Designing a minibinder against a high-potential iron-sulfur protein

The target was a high-potential iron-sulfur protein from Burkholderiales, a member of a family of small electron carriers.

Target sequence: MPMPPITRRRIVQIMPLLGAGLAGAQTQSLLQESDDEAKAVAYHADAAKVDPKKHAQYAKGQTCANCGLYAPDGDKPSGGCGLFYGKDVLAKAWCNAWVKKTG

Its site combined a helical stretch, bearing acidic D36 and E37 beside nonpolar A40 and V41, with loops presenting L69, G82 through Y85, and N96 through K100.

The binder began as a helical protein of 69 residues: SSSLEEYARRLVDMLNDYPDDPEIREKLISPIISIAEVIKDPEFIEGLAEGFVENGLYDAAEKVLKLLS

Computed backbone of the complex, before any changes:
Amino acid sequence: MPMPPITRRRIVQIMPLLGAGLAGAQTQSLLQESDDEAKAVAYHADAAKVDPKKHAQYAKGQTCANCGLYAPDGDKPSGGCGLFYGKDVLAKAWCNAWVKKTG
Amino acid sequence: SSSLEEYARRLVDMLNDYPDDPEIREKLISPIISIAEVIKDPEFIEGLAEGFVENGLYDAAEKVLKLLS
Repeated sequence: MPMPPITRRRIVQIMPLLGAGLAGAQTQSLLQESDDEAKAVAYHADAAKVDPKKHAQYAKGQTCANCGLYAPDGDKPSGGCGLFYGKDVLAKAWCNAWVKKTG
Repeated sequence: SSSLEEYARRLVDMLNDYPDDPEIREKLISPIISIAEVIKDPEFIEGLAEGFVENGLYDAAEKVLKLLS
């Protein structure tokens, strides 16, 4: 059976393309408290750590999980938020733009 | 422009999604103004003010324009 010649250039082409696609297409980043967008809304990755003296709008029980801007992702502990394109937020988190989920 | 400027413009655009929800609109205005206070770029601030005016948010437009004074 003749072996088809496979040039070294085909192998090189595959590797760079896969690396770029994998890094950007498959997973959304998780929002970090240190991100500038997170700071703008006082995002806390754990709502239990919100200081009520610093955040008068906070009430115990408010989390992304019951926020009107939250988009759950099945049973995962994180999901989308209308405030953060391209990033997920933790369901247990909170930010100062929290609004009660209606309906 | 910075990623924070782009974020603020996205929040202004998001106001169009909630024309009849004053609670959500108020919660969007505050972070936009906070970003404007940090950046203080005249063209950026004028763009935010225009977006506020287009959404009928004249008090918010005045607040950001005062940052230029």

On its first helix, L4 met target D36, Y7 met target E37, L83 and F84, R10 lay against target Y85, and M14 covered target G82 and L83. Loop residue Y18 touched target L69, and the second helix ran across target V99, A97, V41 and A40. All structures and binding effects here were computed, so they are informed guesses rather than measurements.

Predicted affinity following L4N/Y7L/E23I/I35Q turned out far lower, and the mutant had no reliable pose. Y7 had supplied an aromatic ring and a hydrogen bond to the backbone of target L83, neither of which a leucine side chain offers. L4 and I35 had also turned polar, so no single swap could be blamed.

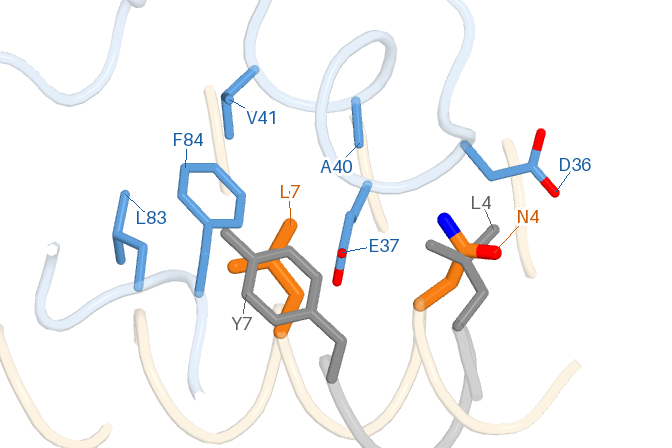
Y7L and L4N near target D36, E37, L83 and F84, with old side chains gray, new ones orange and target residues blue. In every panel, a dashed line is a polar contact in that particular model; some don't hold up in repeat predictions, and the text doesn't count them.

With R10F, the modelled complex seemed more tightly bound. Arginine had rested on target Y85, whereas phenylalanine settled on target L83, and the pose shifted so that Y7 also reached target A40. Covering an exposed leucine with a nonpolar ring plausibly helped. This mutant became the running best.

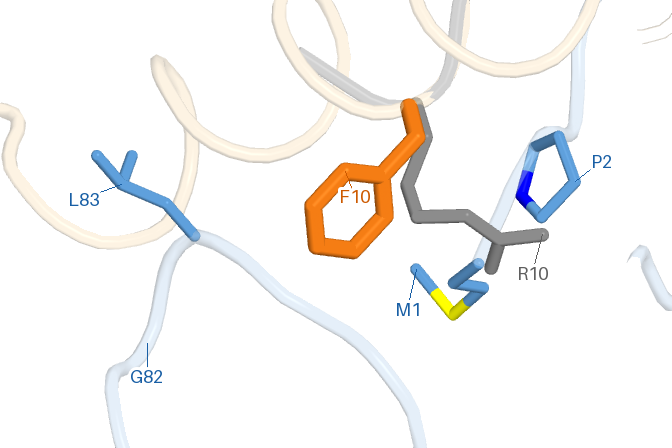
R10F near target G82 and L83, with the old binder laid onto the new pose.

The L4A/Y7S/R9I mutant was expected to bind far less tightly than the running best, and could not be placed with confidence. Binder R9 had made no steady contact, so the likelier cause was the shrinking of L4, against target D36, and Y7, against target E37, A40 and F84.

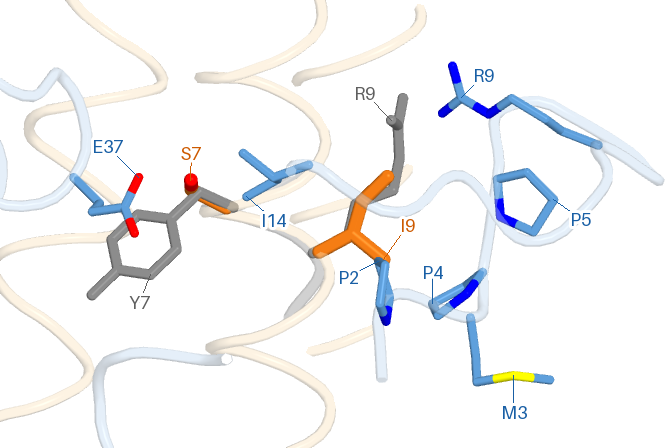
Y7S and R9I laid onto the earlier pose, with target P5, I14 and E37.

The predicted status of P31W was a large loss of affinity. Compact P31 had sat against target V41, and with tryptophan there no convincing complex formed. The double ring was probably too bulky for the space.

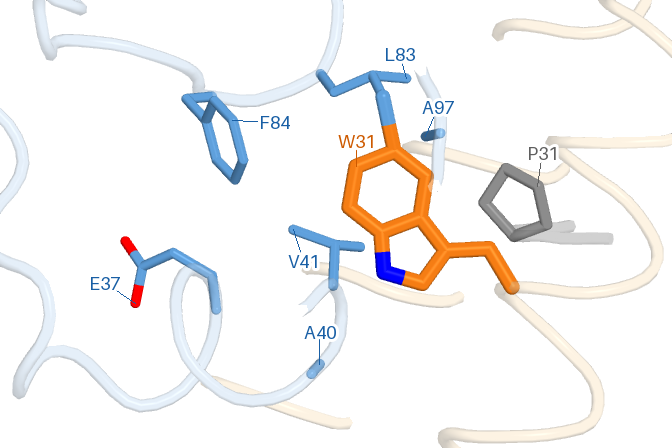
P31W among target A40, V41, L83 and F84.

Carrying S1D/L4T/E6I/Y7N, the binder was probably about as strong as the running best, which was kept. It adopted a different pose, with N7 on target Y85 instead of at the tyrosine's site. T4 lost target D36, and positions 1 and 6 still had no steady partner. The contacts did not explain why this arrangement did as well.

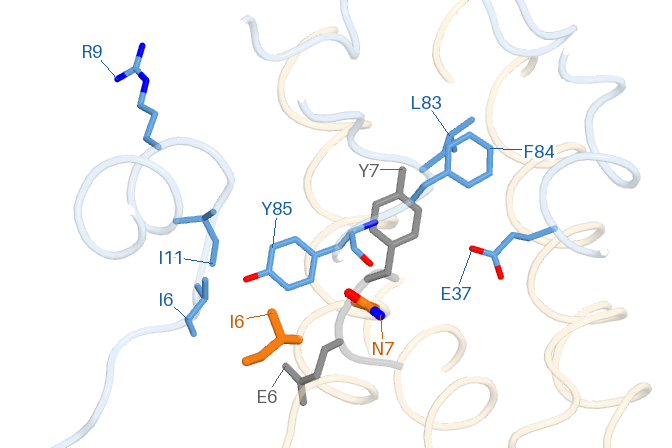
Y7N and E6I with target E37, L83, F84 and Y85.

Computed affinity after S1K/F10G/D13G/E43L came out far lower, with no dependable pose. Of the replaced residues, only F10 had made substantial contact, on target L83. Removing that ring may have hurt, and two flexible glycines may also have destabilized the first helix.

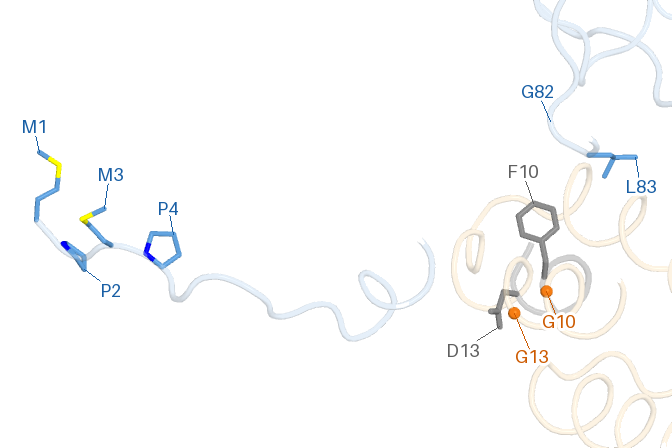
F10G and D13G near target M3, G82 and L83.

With Y7W/F10R/P31I, the predicted complex seemed far more tightly bound, and it became the running best. W7 kept the tyrosine's contacts, including the hydrogen bond to the target L83 backbone. R10 returned to target Y85, and I31 reached target L83 as well as V41. As the pose shifted, L11 gained target L83 and K27 hydrogen-bonded to the target N96 backbone, although I35 left target A40. A broader ring and an isoleucine in place of a helix-kinking proline plausibly fitted this nonpolar patch better, but the swaps could only be credited together.

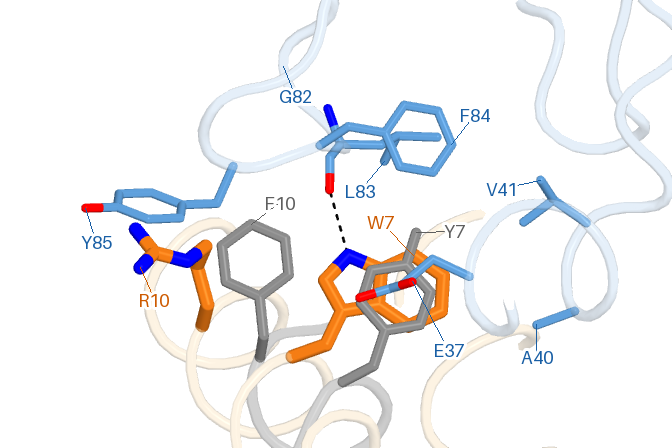
Y7W and F10R near target E37, A40, L83, F84 and Y85.

The W7Y/R10D/I24K mutant was predicted to bind much less tightly, and its placement was uncertain. Tyrosine had served at position 7 before, which cast suspicion on the other swaps. Short, acidic aspartate replaced the arginine on target Y85, and charged lysine replaced an isoleucine that had touched nonpolar target L69 and V99.

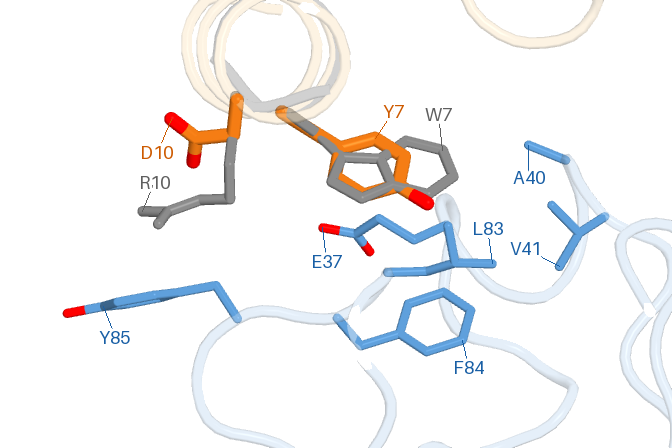
W7Y and R10D laid onto the earlier pose, near target E37, F84 and Y85.

For M14H, the computed verdict was sharply diminished affinity. Methionine had covered target G82 and L83, while histidine touched target Y85 instead. This lone swap suggested that a flexible, nonpolar chain fitted that loop in a way a rigid, polar ring could not.

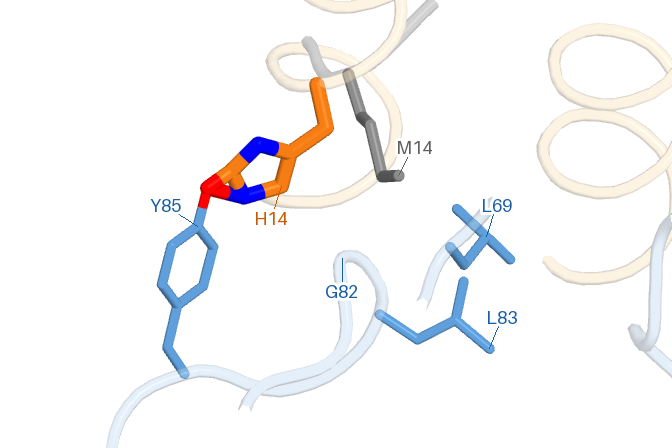
M14H near target L69, G82, L83 and Y85.

Carrying S3H, the binder was predicted to be about as strong as before. Serine had only grazed target D36, whereas histidine lay against target E37 and hydrogen-bonded to it. Such a bond may gain little at an interface's edge, where water competes, and the swap was not kept.

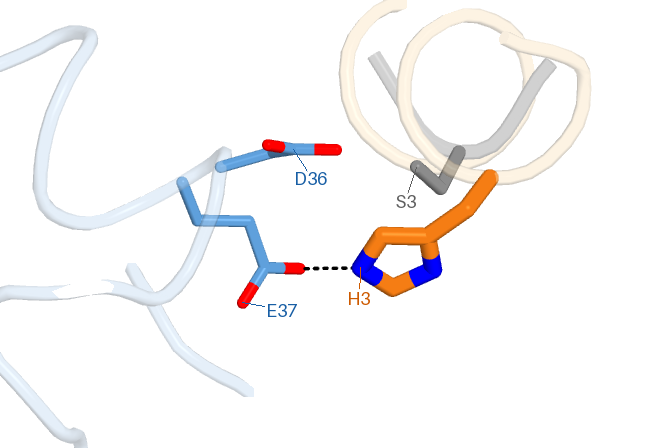
S3H beside target D36 and E37.

Modelled affinity following S3R/W7F/I24V/D41E turned out higher, making this the running best. R3 lay on acidic target E37, though near the like charge of target K87. F7 gave up the backbone hydrogen bond and traded target A40 for V41, keeping E37 and F84. V24 held target V99 but lost L69, and binder position 41 stayed out of contact. Elsewhere I35 regained target A40 and I31 left target L83. No swap was isolated, but the hydrogen bond from position 7 appeared dispensable.

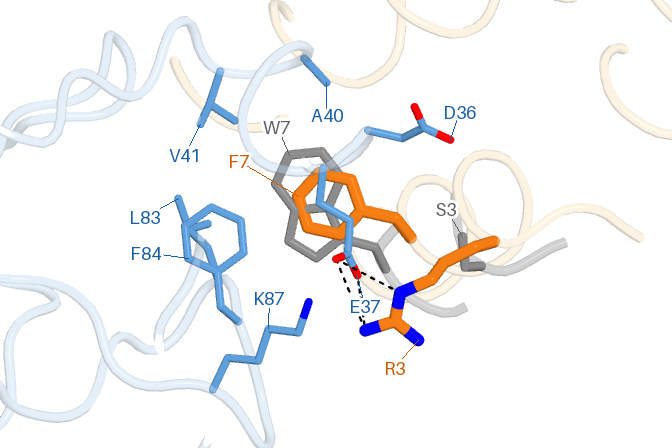
W7F and S3R near target E37, V41, F84 and K87.

With Y18R/K27N/L28Y, the modelled complex seemed more loosely bound. R18 lost the tyrosine's hold on target L69, and M14 slipped off target G82. N27 kept the bond to target N96 but ceded target A97 and V99 to Y28, which also hydrogen-bonded to the A97 backbone. These gains over the barely engaged L28, along with new contacts from F7 and I31, apparently did not repay the losses.

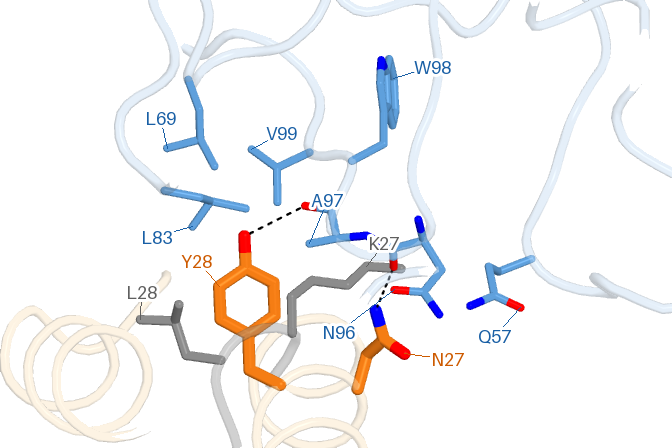
K27N and L28Y near target N96, A97 and V99.

The R3K/L4F/F7L mutant was expected to bind far less tightly, and no trustworthy pose emerged. Lysine preserved the charge that had faced target E37, so the likelier faults were added bulk beside target D36 and the missing ring against target V41 and F84.

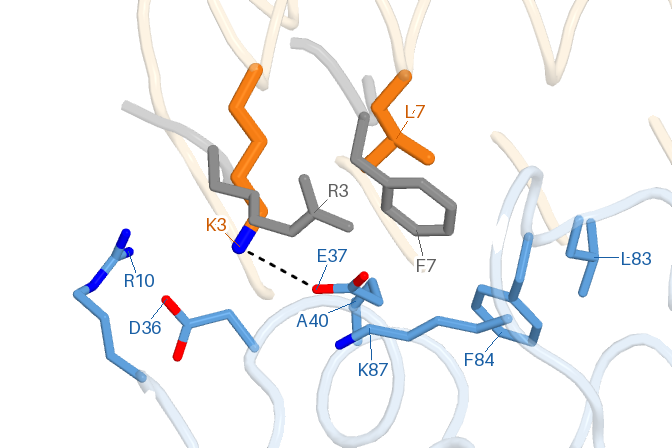
F7L and R3K near target D36, E37, F84 and K87.

The predicted status of R3N/M14S/D21W/V24D was greatly diminished affinity. In a different pose, position 3 moved from target E37 to Y85, and W21 found target K100 and T102. Small, polar S14 lost target G82 and L83, while D24 set a charge against nonpolar target V99. Either change might have outweighed the new contacts.

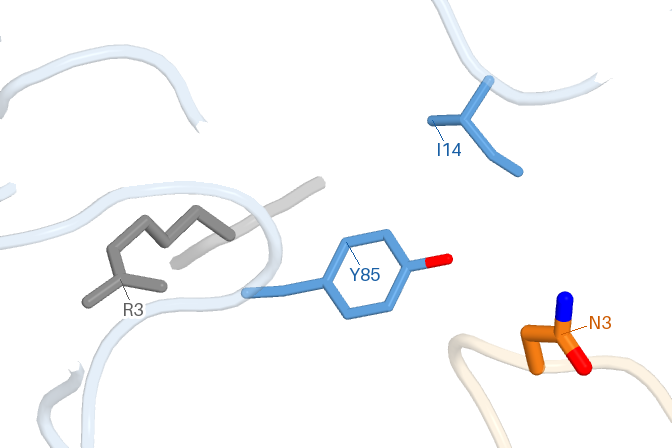
R3N near target I14 and Y85, with the old binder laid onto the new pose.

Carrying E62R, the binder was expected to be essentially no different in strength, and the swap was dropped. Neither side chain at this fourth-helix position steadily touched the target, which presumably made the charge reversal harmless.

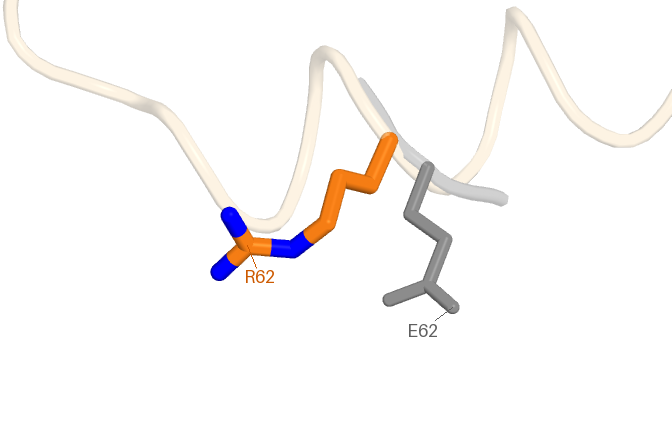
E62R, with no target residue close enough to draw.

Computed affinity following F7H/R10K/E23K proved far lower, leaving the pose unresolved. Histidine put a polar ring where F7 had met target V41 and F84. In the running best, R10 hydrogen-bonded to the backbone of target G82 and L83, a bridge that lysine's single amine might not reproduce. E23 had only brushed target V99 and K100, and probably mattered less.

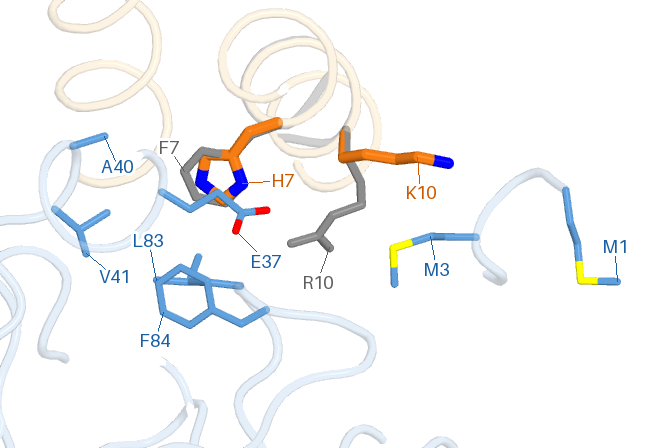
F7H and R10K laid onto the earlier pose, near target E37, V41, L83 and F84.

The best design overall differed from the start by S3R/Y7F/I24V/P31I/D41E and was predicted to bind far more tightly, in a confidently modelled pose.

Final sequence: SSRLEEFARRLVDMLNDYPDDPEVREKLISIIISIAEVIKEPEFIEGLAEGFVENGLYDAAEKVLKLLS

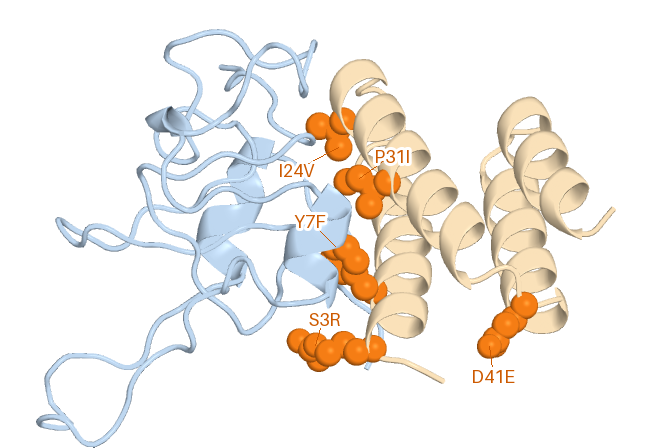
The whole final complex, with the target pale blue, the binder pale orange and side chains that differ from the start as orange spheres.

The predictions favored a binder that covered the target's nonpolar surface around V41, L83 and F84. On the first helix, that meant phenylalanine, tryptophan or tyrosine at position 7 and methionine at 14. Position 10 took either arginine, able to bond to the target backbone, or phenylalanine, which did better in the one direct comparison. On the second helix, the favored designs had a medium-sized nonpolar residue at 24 for target V99, K27 for target N96 and A97, and isoleucines at 31 and 35 for target V41 and A40. Binder R3, L4 and Y18 lined the edges.

The clearest things to avoid were tryptophan at 31 and histidine at 14. Combined swaps also argued against serine at 14, a charge at 24, and glycine, aspartate or lysine at 10. Leucine, serine and histidine at 7 appeared only in mutants predicted to be much weaker, and asparagine there held level only in a different pose.